# Nanobody design against a bacterial DUF72 domain-containing protein

The target is a DUF72 domain-containing protein from bacteria.

Target sequence: MWLVGTSGWSYRHWRGRFYPPELPPWEWFSYYLREFATVELNVTFYRLPARQRFREWARQAAQRPGFVFAVKAPRAITHVHRLAGVEPVLGTFLATIEELGSSRGPLLFQLPPGFACDLDRLRSFLDSLPAGQPFAFEFRHPSWFVPAVADAIAGAGGTIVLAYGGTHPTPDSFPFVGPLCYVRVHSGLFDIGLTDEEIAQLVTRLASCSDRPGFVYFNNDAFAHAVHDARRLRQALQREGLPVA

Starting nanobody, numbered sequentially along the chain: QVQLQESGGGLVQPGGSLRLSCAASGLGVTRLAAGWFRQAPGKEREFVAMIMWSTGKTDYADSVKGRFTISRDNGKNTVYLQMDSLKPEDTAVYYCAARYSARGPSGGLERKVSWGQGTQVTVSS

A model of the two together, with the target as the first chain:
């Protein structure tokens, strides 16, 4: 089953492009829920909202049964401390997002491009994650794409993100790793919306990973391309007979 | 860093033809793809055509299929757009784009895009 959505939803430039022009911002999430079965929470990267906010999101998400929040980890964990000595911040993060209840999906740990492979640090961090919590790592330094890293992440029950497009794409030859398929679309070939050929190419790649739960999040959002391309991919998956919500 | 220069735009009557050129300079990078885009007044920039550099595989917007042909010159770092059977709705500024890999500040390879400044095409009787 594929779940397709965007990174975030609260964007003023979506007014008149996705949201009706007169729809107030506090109604945007309810509107988003009618269209998409998942979203990647990204505000959590910059500032962790209060527990009440997650509780409200979970209540709204109940309007769409099976809705899933992927949750991007705070920058303190991935960028400031680079996975080391983060147990207190990680503990607060995990406790806070428990308010998402059954709508809580995989955690996203996106590492910065300057963070080269440090396998011992990764292993220590993986040991600190709770059993049964789905998670995915996005690597932006090429040194992480080696078998030892794949083995460590899969052995801890985690997934490696496929980054499509953007400045730091996943190497084409690198296999899907882990119990999930987690895809982030950062751009088409020219940093604007995906062409029909690029949508078809992406469908082919997703079909090779249809034996496990799958998530696709569009982050290529100039002129609301992310939300339009998310619709186009969902329709293309349906046409190819792949299970998609 | 790749620099792009378009040429070949101008005024043409409906049904006419133009050939646009896009020369690339500032090399030391691996070329991945080239494309043409266009922007009419008051509208957003839209995809026209692209070509993958190594394979020569092409793709086109539906609105130009069968009328426009993108090609490249392997030895000259130049991309062309042959535009036949031109219509008034083809009137726009046409931009060349290049996708390439270059070494970034941290020493790793990064994928980047460069855009030309544009060339005006006007289809009018």

All structures and binding changes here are computational predictions, not experimental observations.

## Round 1: A34→F and A97→L

With A34→F and A97→L, the nanobody is predicted to bind more weakly than the starting design. Its A97, at the base of CDR3, rests against target F190, which A34 in CDR1 just grazes. The variant has no reliable docked position, perhaps because larger side chains crowd that ring.

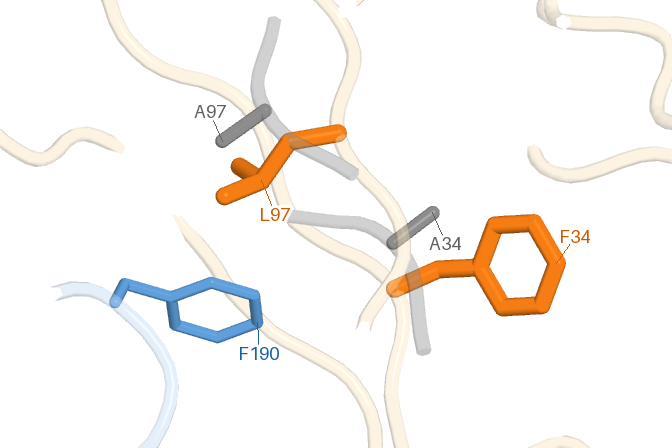
A97→L and A34→F near target F190, with old side chains gray, new ones orange and target residues blue. Only one of the repeated predictions is pictured each time, with dashes for its possible hydrogen bonds; the text counts only contacts that most of the models share.

## Round 2: G35→L and R99→K

Together, G35→L and R99→K reduce predicted affinity. Binder R99 hydrogen-bonds to the backbone of target G166 and L189, lies against L189 and F190, and forms a salt bridge with D191. Lysine keeps the charge but lacks arginine's spread of hydrogen-bond donors, while leucine adds bulk where G35 skims F190. Either could explain why the complex becomes uncertain.

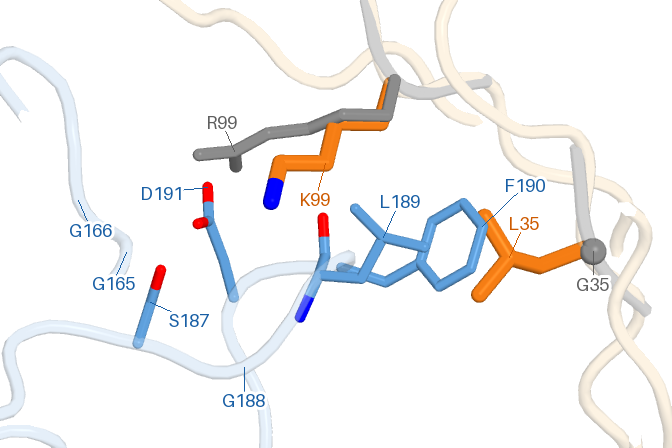
R99→K and G35→L overlaid on the earlier pose, near target G166 and L189 to D191.

## Round 3: R99→F and E110→S

For R99→F with E110→S, the prediction is weakened binding. No dependable pose emerges. Phenylalanine cannot supply R99's hydrogen bonds or charge, and serine may be too short to reach target H168 as E110 does.

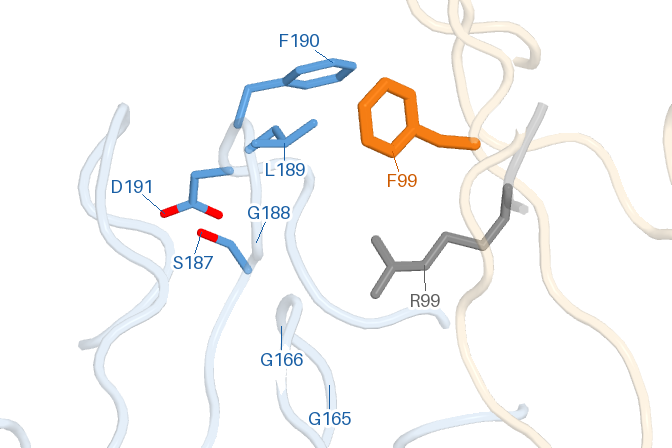
R99→F beside target G166, L189, F190 and D191.

## Round 4: R99→Y and R111→A

The R99→Y, R111→A variant is a weaker predicted binder than the current lead, and its placement is unresolved. Binder R111 makes a backbone-to-backbone hydrogen bond with target T167 and leans on P169. Alanine could keep the bond but offers less surface, and tyrosine is unlikely to reproduce R99's polar network.

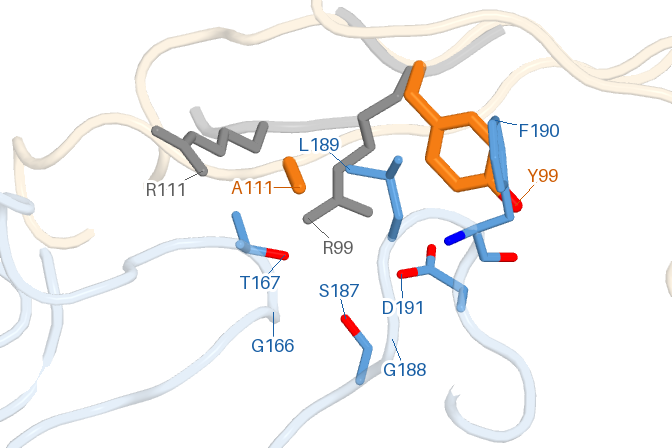
R99→Y and R111→A on the earlier pose, with target G166, T167 and S187 to D191.

## Round 5: A33→W and M52→Y

Combining A33→W with M52→Y lowers computed affinity. Binder A33 sits against target L189 and F190, and M52 in CDR2 brushes L189. Aromatic rings might seem to suit this hydrophobic patch, but the variant finds no convincing fit, possibly for lack of room.

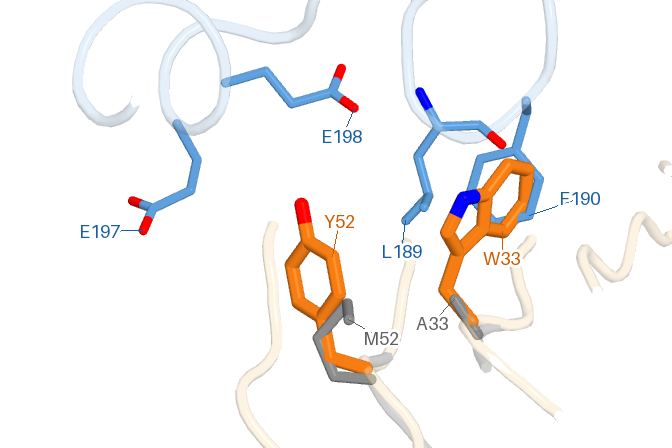
A33→W and M52→Y on the earlier pose, with target L189, F190, E197 and E198.

## Round 6: G35→S and R111→E

The call for G35→S with R111→E is weaker predicted binding. Serine adds a polar group near target F190, and glutamate reverses the binder's charge beside T167 and P169. With no trustworthy structure, I cannot separate the two effects.

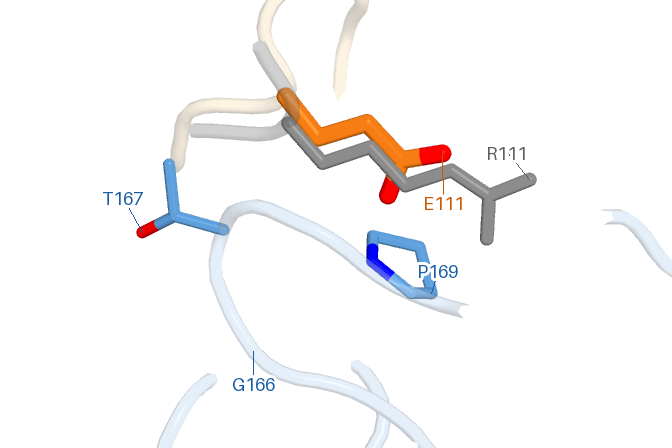
R111→E superimposed on the earlier pose, beside target G166, T167 and P169.

## Round 7: A34→D and R99→K

Carrying A34→D and R99→K, the nanobody is expected to bind less well, and its docking is uncertain. Lysine again may fall short of R99's hydrogen bonding. Aspartate could also be costly, since position 34, near target F190, usually faces the nanobody's core. The starting design remains the current lead.

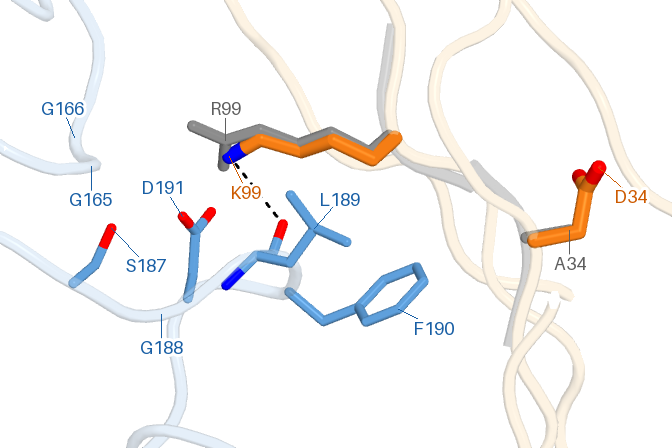
R99→K and A34→D near target G166, L189, F190 and D191.

## Round 8: A34→S and R111→Q

A34→S with R111→Q enhances predicted affinity by a large margin. Binder S34 still only grazes target F190, and Q111 keeps both the backbone bond to T167 and the contact with P169. Elsewhere, R99 stops packing against F190.

These contacts do not explain the gain. Serine stays small and glutamine preserves length without charge, which may suit both sites, but neither can take the credit alone. Both changes carry forward in the current lead.

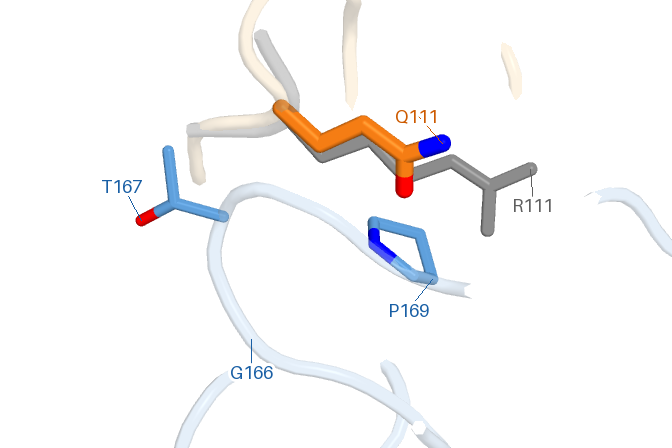
R111→Q alongside target G166, T167 and P169.

## Round 9: S106→D and L109→I

With S106→D and L109→I in CDR3, predicted binding is essentially unchanged. Binder S106 has a glancing contact with target P113, whereas D106 rests on G114. Neither leucine nor isoleucine at 109 holds a steady contact. These positions seem peripheral, and the changes are not kept.

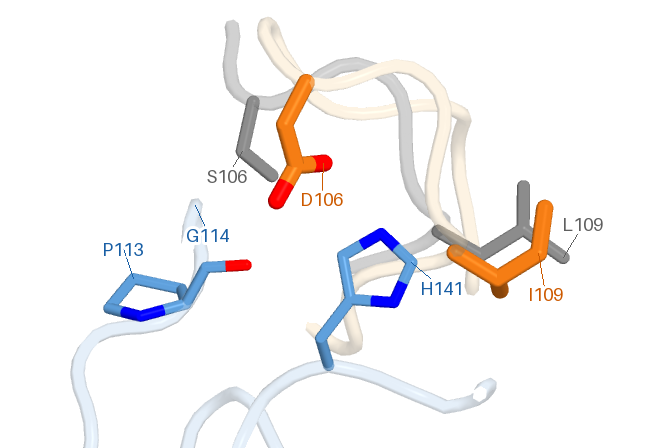
S106→D and L109→I with target P113, G114 and H141.

## Round 10: K57→L and E110→Q

The K57→L, E110→Q variant is modelled as a much weaker binder, without a credible pose. In the current lead, E110 lies against target T167 and H168, while K57 has no lasting contact. Glutamine keeps roughly the same shape, so the lost negative charge may matter, though K57→L could act indirectly.

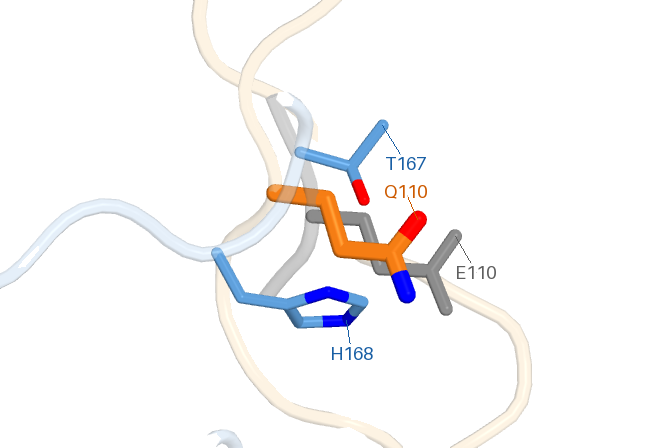
E110→Q next to target T167 and H168.

## Round 11: G35→N and S106→Y

G35→N with S106→Y sharply reduces computed affinity and leaves the docking undefined. Tyrosine is bulky for the spot by target P113, although that position accepted aspartate. I suspect position 35 more: leucine, serine and now asparagine all appear in weaker variants, suggesting little space beside target F190.

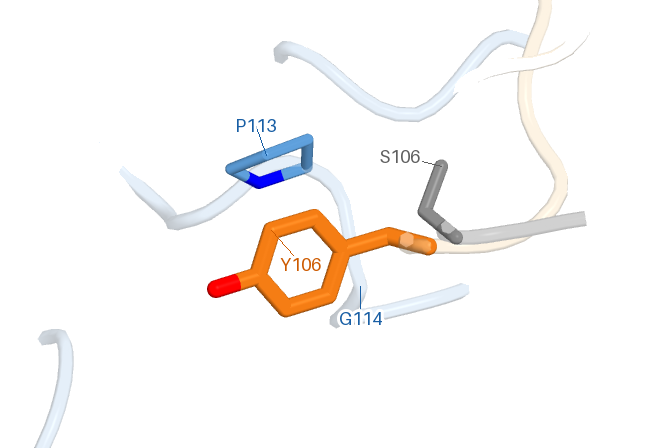
S106→Y placed on the earlier pose, near target P113 and G114.

## Round 12: R31→L and D59→N

For R31→L with D59→N, the prediction is improved binding. Binder D59 presses against target E197, putting two negative charges together. The neutral N59 instead lightly touches Q201. Position 31 makes no steady contact before or after, so relief of repulsion is the likelier explanation, though it is not isolated.

The binder's W115 gains a hydrogen bond to the target's F190 backbone and packs against D191. Meanwhile A33 loses contact with target L189, F37 with I192, and R99 gives up its salt bridge to D191. Both changes join the current lead.

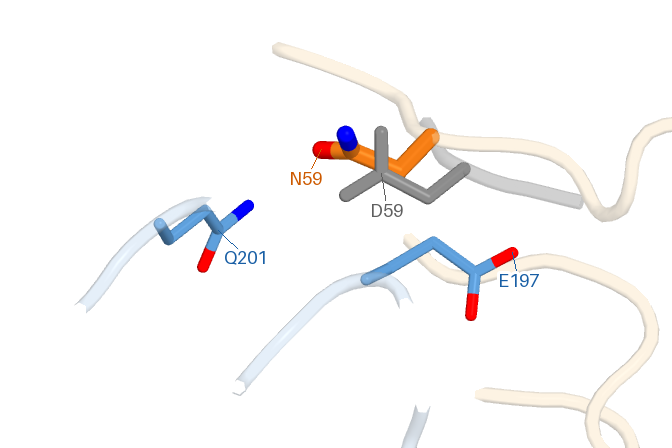
D59→N with target E197 and Q201.

## Round 13: S34→H and R99→Y

With S34→H and R99→Y, the nanobody is a far weaker predicted binder and cannot be placed reliably. In the current lead, R99 hydrogen-bonds to target S187 and the backbone of G166, G188 and L189. One tyrosine hydroxyl can hardly replace all that, and histidine may overfill position 34.

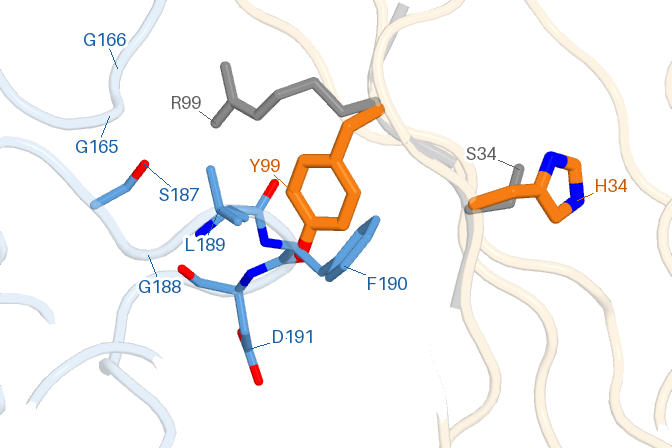
R99→Y and S34→H on the earlier pose, with target G166 and S187 to D191.

## Round 14: L109→F and Q111→E

Pairing L109→F with Q111→E greatly lowers predicted affinity, and no clear binding mode remains. Binder L109 now skims target H168, where a ring may fit poorly. Glutamate matches Q111 in shape but brings charge beside target T167 and P169. As in round 6, an acid here may be unwelcome.

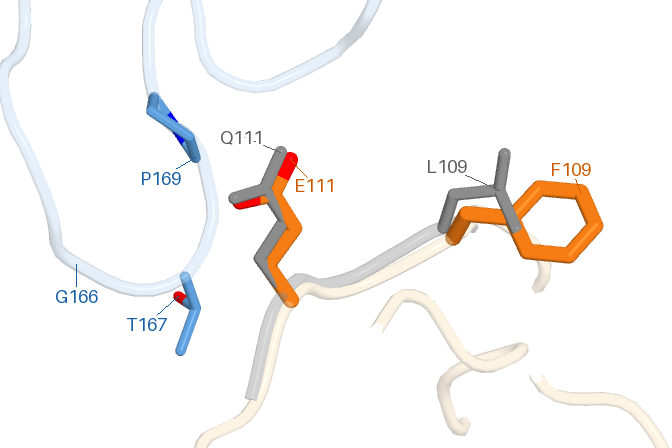
Q111→E and L109→F overlaid on the earlier pose, by target G166, T167 and P169.

## Round 15: N59→G and R99→Y

The call for N59→G with R99→Y is greatly weakened predicted binding, with no settled pose. Glycine removes only a light touch on target Q201, though it could loosen the binder's strand. Losing R99's hydrogen bonds seems the likelier cause.

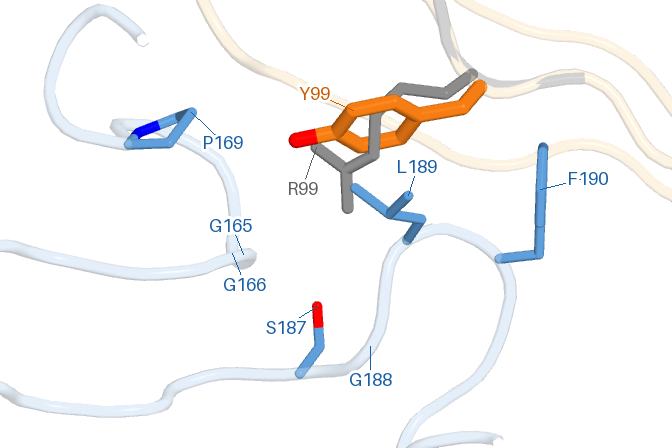
R99→Y on the earlier pose, among target G165, G166, P169 and S187 to F190.

## The final design: R31→L, A34→S, D59→N and R111→Q

The round 12 design is the best overall. It is predicted to bind far better than the start, with moderate confidence in its interface.

Final sequence: QVQLQESGGGLVQPGGSLRLSCAASGLGVTLLASGWFRQAPGKEREFVAMIMWSTGKTNYADSVKGRFTISRDNGKNTVYLQMDSLKPEDTAVYYCAARYSARGPSGGLEQKVSWGQGTQVTVSS

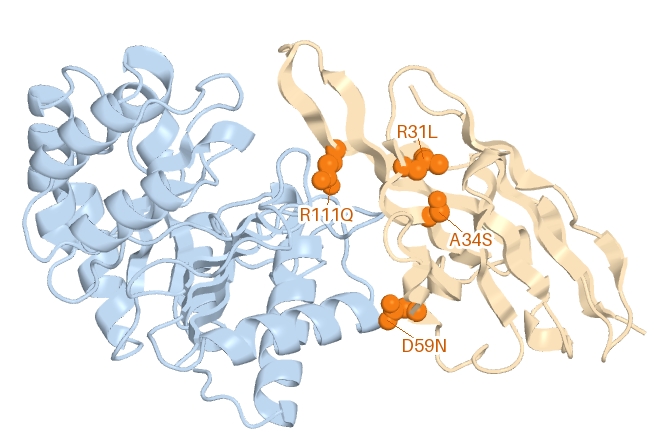
The final complex, with target pale blue, binder pale orange and side chains that differ from the start as orange spheres.

## What this target wants

The predictions favor a close, largely hydrophobic fit around target F190, supplied by binder A33, F37, M50, A97, V113 and W115. They also favor arginine at binder position 99, hydrogen-bonding to the target loops at G166 and S187 to L189. Every variant replacing it fares worse, though each carries a second change.

Along target T167 to P169, the preferred binder residues are E110 and a long, neutral Q111 that keeps its backbone bond. Binder R45 pairs with target D191, F47 lies against T195 and E197, and a neutral amide at 59 appears to suit this acidic neighborhood.

The modelling argues against bulk at binder positions 33, 34 and 97, any side chain at 35, and negative charge at 34, 59 or 111. Because all changes come in pairs, each of these preferences remains an inference.